Side-chain requirements of a minibinder against a bacterial multi-ubiquitin domain-containing protein

The target is a bacterial multi-ubiquitin domain-containing protein, and the sequence studied may represent one domain of it.

Target sequence: MSNEHAKNGNDFTPIIIDNKPYKAPKSPMTGSELRALAVPPIASDYELWLEMPGDDDDKIADNQAVELKPGMHFYSVLGQINPGASDGTL

The binder is a 90-residue minibinder with this starting sequence: DNRLDVDIRLDPENPNRLFVRMRARRGSKGFRRMNEFFERLSRLYETTPMKLDARLVPDGDDAVLDVDVTFDEREDKDDLERYARELKAQ

Predicted complex (target, then binder):
């Protein structure tokens, strides 16, 4: 773990979250760490999903470790819009 | 199974109101299309005058999206209805 040495250009994995590119600093990363990598961070009322080739995408649990590969696409899913709340907060 | 089941209902008493119910297996390509619709609706809620009650809930292996929306402007209702009908026709 070096912080003051010359940089290596190969210290990250390029991934996509909600159609934006990010540099993942390590592999594996948990769902919680992936949520925190996004800008803005993915809030707890969203689910995190990984696009998969084939029929079924994977829902990523907060404690689930994901081995990262370049070009992986993650997306968030909002659970509910709350349209009648007193102050209009979603 | 990549299907997205879409049911669209109108309110004969209010031409600005639209009901949409969608069903897809969680993680399927239909589920991705449902999520895209839901995200578009969420963004519209931030910028467009409307009364909205929407939920995305699990039902076994499926996700069900229920939407009851009334727009101030007929054009906005027509635009969302058109998008829902495009999804239905796939």
């Amino acid at each position: 773990m070096s912080n003051e040495h010359a940089k290596n250009g190969n210290d990250f994995t390029p991934i996509i979250i909600d159609n934006k590119p990010y540099k993942a600093p390590k592999s594996p990363m948990t769902g919680s760490e992936l949520r925190a990598l996004a800008v803005p961070p993915i809030a707890s009322d969203y689910e995190l999903w990984l696009e998969m080739p084939g029929d079924d995408d994977d829902k990523i649990a907060d404690n689930q470790a994901v081995e990262l590969k370049p070009g992986m696409h993650f997306y968030s899913v909002l659970g509910q819009i709350n349209p009648g709340a007193s102050d209009g907060t979603l | 199974d990549n299907r997205l089941d879409v049911d669209i209902r109108l309110d004969p008493e209010n031409p600005n109101r639209l009901f949409v119910r969608m069903r897809a297996r969680r993680g399927s390509k239909g589920f991705r299309r449902m999520n895209e619709f839901f995200e578009r609706l969420s963004r519209l809620y931030e910028t467009t005058p409307m009364k909205l009650d929407a939920r995305l809930v699990p039902d076994g292996d499926d996700a069900v999206l229920d939407v009851d929306v009334t727009f101030d402007e007929r054009e906005d209702k027509d635009d969302l209805e058109r998008y829902a009908r495009e999804l239905k026709a796939q």

The site considered here draws mainly on two stretches of the target, Y46 to D57 and Y75 to A85, which present aromatic, aliphatic and acidic side chains, mostly on strands and loops. All structures are computed, and every statement about binding rests on a prediction rather than a measurement.

Each variant is compared with the incumbent, the best design so far. The first incumbent is the starting design, which cannot be placed on the target with confidence. Mutations always belong to the binder, and target residues are identified as such.

1. R32Y with E46F is predicted to make the binder bind worse. Both mutations exchange a charged residue of helix 1 for an aromatic one. Neither design has a reliable placement, so no contact explains the decline, and the starting design stays.

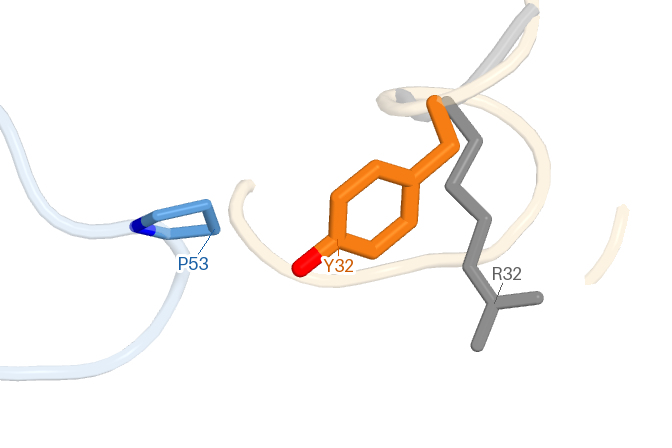
R32Y near target P53, with the old binder laid onto the new pose; close-ups show old side chains in gray, new ones in orange and target residues in blue. Dashes in these pictures mark polar contacts in a single prediction; the text follows the consensus of the predictions, so the two can differ.

2. With R32Y and E46Y, the binder is expected to bind less tightly. Tyrosine at position 46 is more polar than phenylalanine, but the same charges leave helix 1. The binding mode remains uncertain, and the pair is discarded.

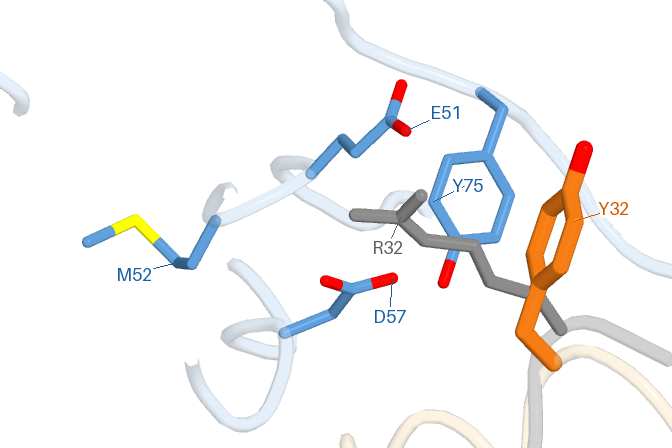
R32Y with target E51, M52, D57 and Y75.

3. In the D1A and N35Y variant, predicted recognition of the target is poorer than in the incumbent. The amino terminus loses an acidic side chain, and helix 1 trades a small amide for a ring. There are no dependable contacts to interpret, and neither mutation is kept.

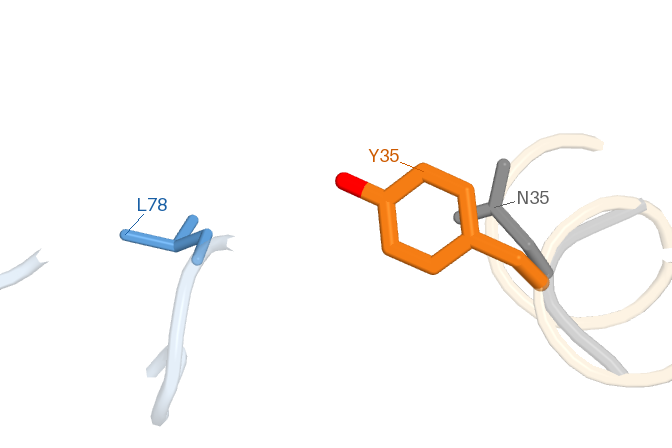
N35Y near target L78, with the old binder laid onto the new pose.

4. N2H and R32N take computed binding down relative to the incumbent. Histidine enters the amino-terminal loop, while a short, neutral amide replaces arginine in helix 1. The binder still finds no well-defined position, leaving the result unexplained and the starting design in place.

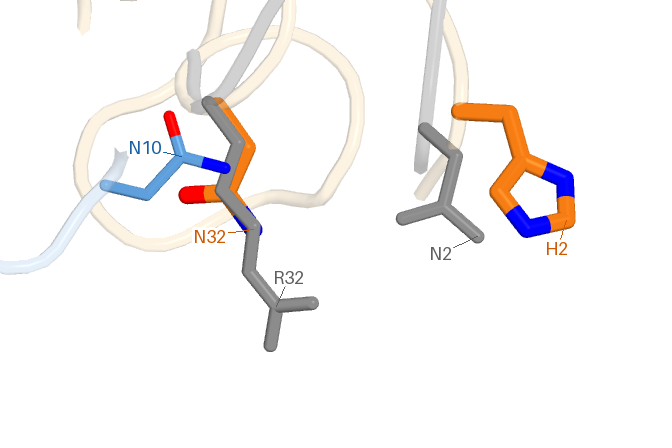
R32N and N2H with target N10, the old binder superposed on the new pose.

5. The S42H and T48Q mutations greatly enhance predicted affinity. The binder now adopts a defined pose in which H42, on helix 1, rests against target L78 and I81, while Q48, in a loop, makes no persistent contact. The imidazole ring plausibly covers hydrophobic surface that serine cannot reach, although the two mutations are not tested separately. Both are carried forward.

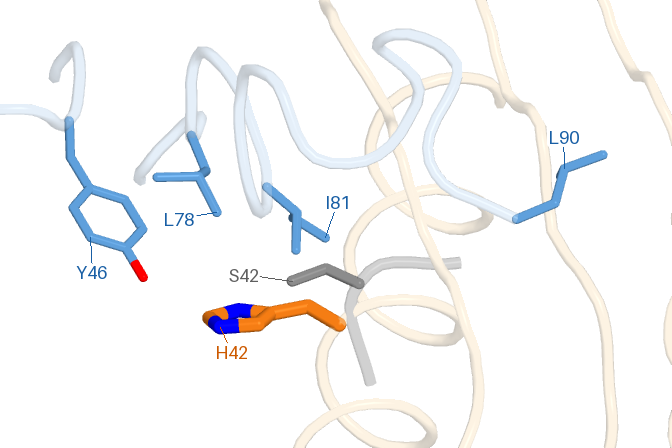
S42H with target Y46, L78, I81 and L90.

6. F31L with A54M makes the binder bind far worse in the prediction. In the incumbent, F31 of helix 1 lies against target W49 and V77, and A54 of strand 3 shares a main-chain hydrogen bond with target I81. The variant loses its defined pose and is dropped. Leucine may fit the tryptophan less well than a flat ring does, or methionine may crowd the paired backbones.

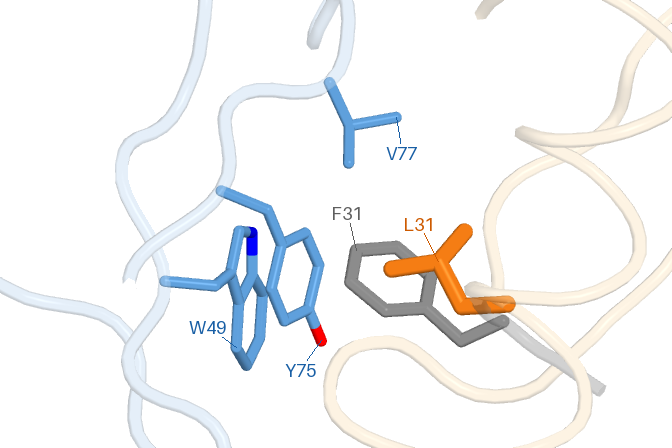
F31L with target W49, Y75 and V77.

7. With R25F and R32N, the binder is expected to bind much less tightly. R25, on strand 2, forms a salt bridge with target D56, and R32 pairs with target E51 and D57. Neither replacement carries a positive charge, which probably leaves this acidic patch poorly matched. The variant cannot be placed reliably, and both arginines are retained.

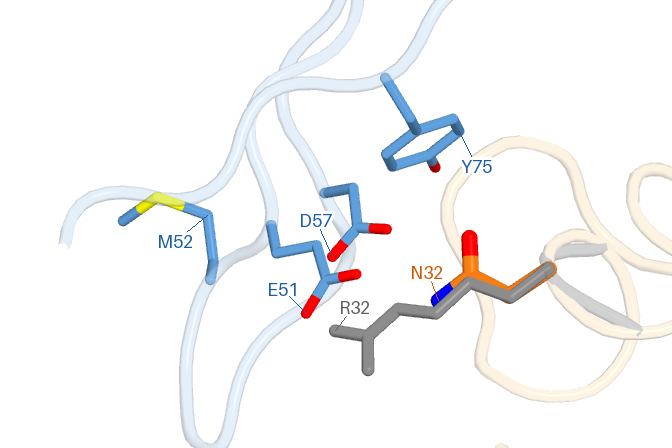
R32N with target E51, M52, D57 and Y75, the variant laid onto the earlier design's pose.

8. In the F38M and M50L variant, modelled recognition is greatly improved over the incumbent. F38, on helix 1, contacts target L78, G79, Q80 and I81, and methionine keeps all but G79. Loop position 50 has no lasting contact before or after, while R32 gains a hydrogen bond to the backbone of target M52. A flexible methionine may let the helix seat better, but an indirect contribution from L50 cannot be excluded. This variant becomes the incumbent.

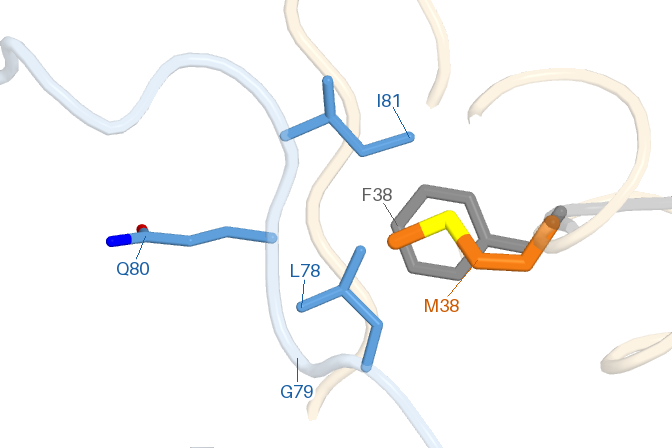
F38M with target L78, G79, Q80 and I81.

9. E39L and L52R send predicted binding sharply down. E39, on helix 1, only grazes target S76 and L78, and leucine there makes no stable contact. L52, on strand 3, lies against target I81, whereas arginine merely brushes target G84, S86 and D87. The pose shifts, separating M38 from target Q80 and I81, and H42 from target L78. Losing a hydrophobic partner for target I81 is the likelier cause, and the pair is rejected.

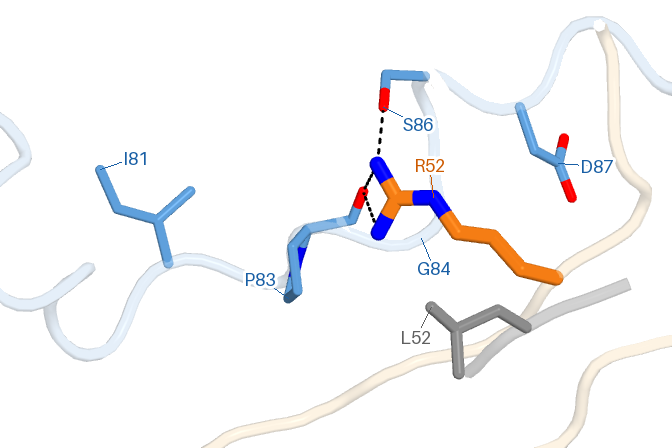
L52R with target I81, P83, G84, S86 and D87.

10. The N35Y and A54N mutations strongly reduce computed affinity. N35, on helix 1, hydrogen-bonds to the backbone of target S76 and touches target V77, while A54 both bonds to and rests against target I81. Each sits close to the target main chain, where a larger residue may not fit. No reliable pose survives, and the incumbent stands.

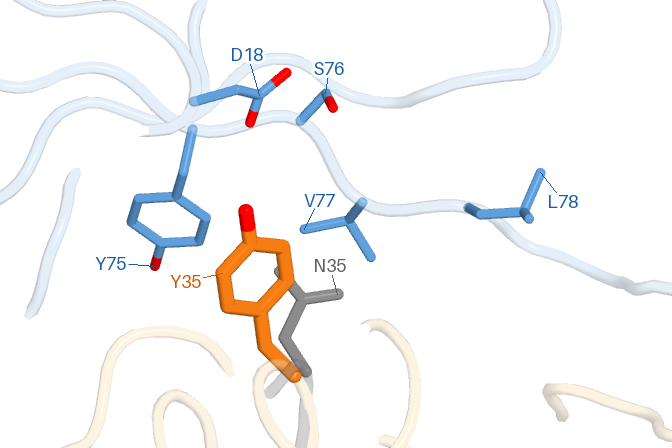
N35Y with target D18 and Y75 to L78, the variant laid onto the earlier design's pose.

11. R26K with F31Y is predicted to make the binder bind far worse. Loop residue R26 forms a salt bridge with target E47 and leans on target W49, close to the like charge of target K59. F31 nestles among target W49, Y75 and V77. Both mutations are conservative, yet the placement becomes uncertain and neither is kept. Burying a new hydroxyl at position 31 could be costly, though the lysine may also contribute.

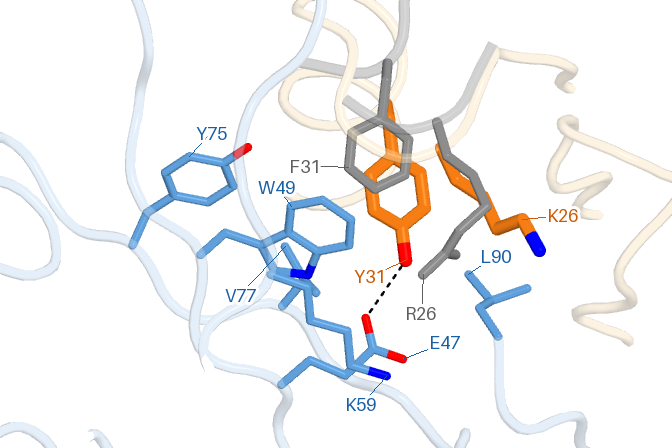
F31Y and R26K with target E47, W49, K59, Y75 and V77.

12. With R26E and K29I, the binder is expected to bind more tightly. E26 still touches target W49, giving up the salt bridge to target E47 but also removing a positive charge from beside target K59. Position 29, in helix 1, has no sustained contact in either form, and R32 loses its hydrogen bond to target M52. Relief of repulsion may help, but these mixed changes do not clearly explain the gain. Both mutations enter the incumbent.

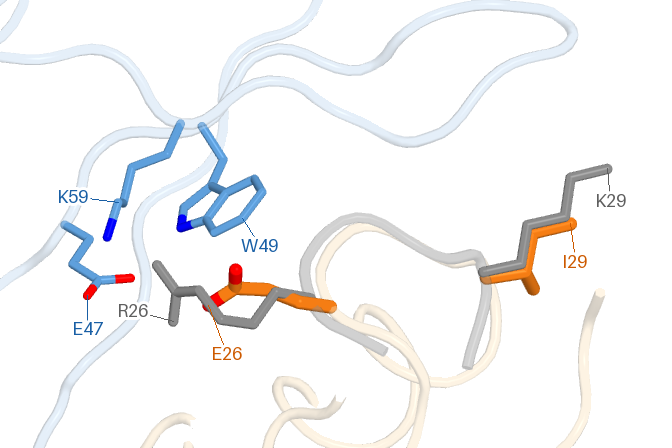
R26E and K29I with target E47, W49 and K59.

13. In the E26R and E39V variant, predicted recognition is about equal to that of the incumbent. Arginine restores both the salt bridge to target E47 and the unfavorable proximity to target K59. Valine removes a negative charge near target D18 but makes no regular contact itself. The effects may each be small or may cancel, so glutamate is not established as superior at position 26. The incumbent is unchanged.

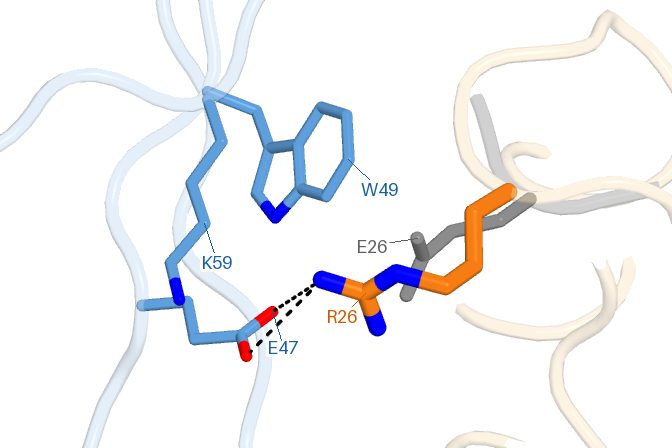
E26R with target E47, W49 and K59.

14. E39S and Y45D bring modelled binding far below that of the incumbent. Serine removes the like charge near target D18, but aspartate replaces a helix 1 ring that lies against target I81. A short, charged group is a poor partner for isoleucine, which may be why the pose is no longer well defined. The pair is discarded.

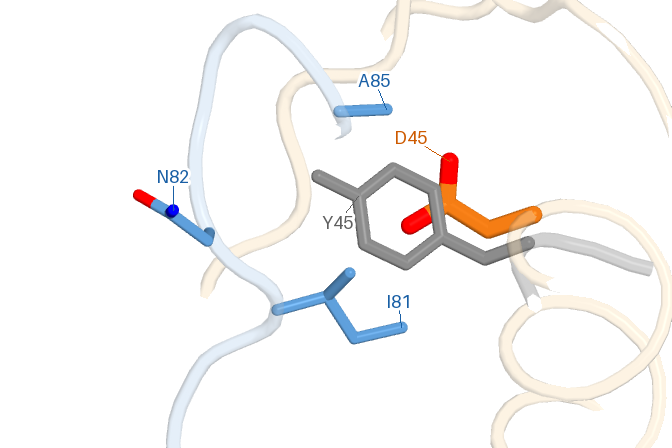
Y45D with target I81, N82 and A85.

15. The G27I and Y45F mutations greatly reduce predicted affinity. Loop residue G27 makes a main-chain hydrogen bond with target D57, and a branched side chain could obstruct that approach or distort the loop. Phenylalanine preserves the ring that meets target I81, so suspicion falls more on G27I, although the lost hydroxyl may matter too. The variant has no trustworthy placement and is not kept.

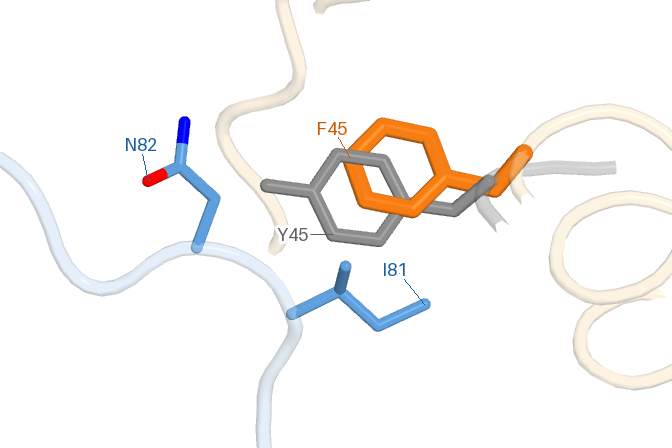
Y45F with target I81 and N82, the variant laid onto the earlier design's pose.

16. N35Q with M38W is computed to make the binder bind far worse. Glutamine lengthens the amide side chain that reaches the backbone of target S76, and tryptophan puts a large, rigid ring where M38 meets target Q80 and I81. The defined pose is lost and the incumbent stays. Limited room along this helix face would fit both this result and those of variants 8 and 10.

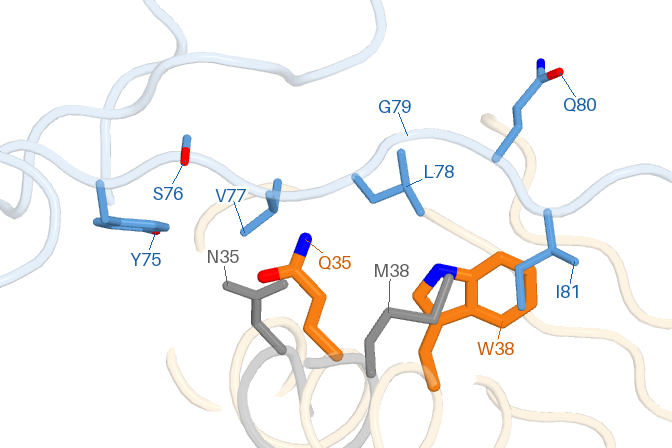
M38W and N35Q with the target stretch from Y75 to I81.

17. With Y45E and L52E, the binder is expected to bind much less tightly. Y45 and L52 both press against target I81, and the L52 backbone hydrogen-bonds to target N82. Glutamates would surround a nonpolar side chain with charge, a likely penalty in keeping with variants 9 and 14. No dependable pose remains, and both mutations are rejected.

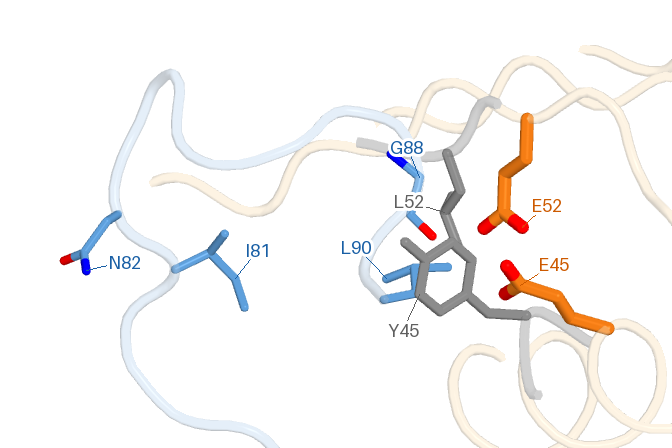
L52E and Y45E with target I81, N82, G88 and L90.

18. In the R25H and A54Y variant, predicted recognition is far poorer than in the incumbent. Histidine, shorter and mostly neutral, is unlikely to sustain the salt bridge from R25 to target D56. Tyrosine, like methionine and asparagine before it, may be too large where A54 pairs with the backbone of target I81. The placement becomes unreliable, and the incumbent is retained.

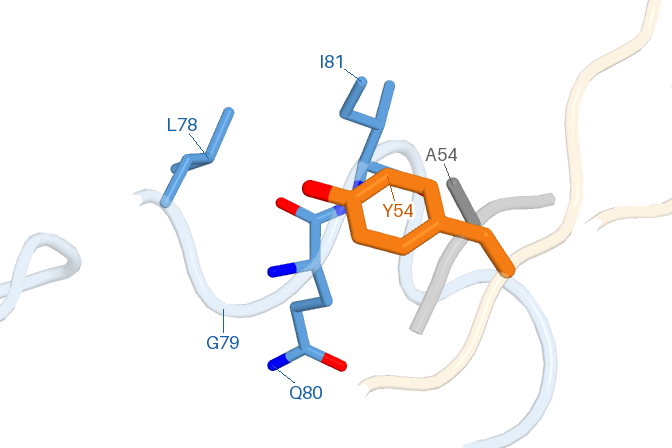
A54Y with target L78, G79, Q80 and I81, the variant laid onto the earlier design's pose.

The best design overall is variant 12, which carries R26E, K29I, F38M, S42H, T48Q and M50L. It has a confidently modelled interface and is predicted to bind far better than the starting design.

Final sequence: DNRLDVDIRLDPENPNRLFVRMRAREGSIGFRRMNEFMERLHRLYETQPLKLDARLVPDGDDAVLDVDVTFDEREDKDDLERYARELKAQ

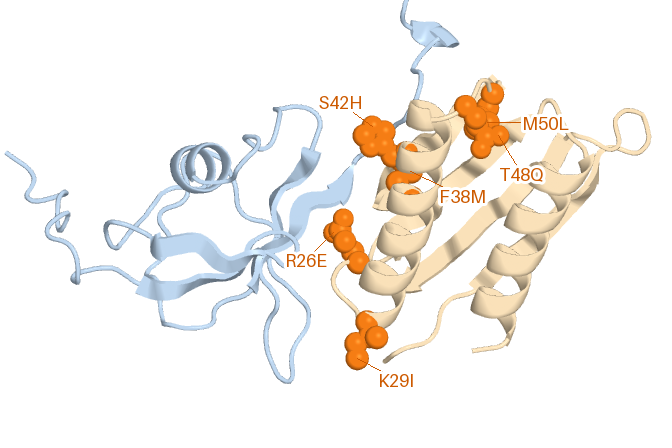
The final complex, with the target in pale blue, the binder in pale orange and the side chains that differ from the start as orange spheres.

The predictions favor a binder that covers the target's hydrophobic residues with closely fitting side chains. In the final model, M38, Y45, L52 and A54 gather around target I81, while H42 lies on target L78 and hydrogen-bonds to target Y46. Phenylalanine at position 31 meets target W49, Y75 and V77.

The favored polar contacts pair positive side chains with the acidic loop residues: R25 with target D56, and R32 with target E51 and D57. Small residues appear to suit close approaches to the target backbone, with glycine at 27, asparagine at 35 and alanine at 54. Strand 3 adds hydrogen bonds from the backbones of L52, A54 and L56 to target N82, I81 and G79, respectively. Positions 26 and 39 seem more permissive, and positions 29, 48 and 50 make no persistent contact.

Because every variant changes two residues, the preferences at single positions remain inferences. Within that limit, the predictions argue against removing the arginines at 25 and 32, placing charge at 45 or 52, replacing the phenylalanine at 31, and adding bulk at 27, 35, 38 or 54.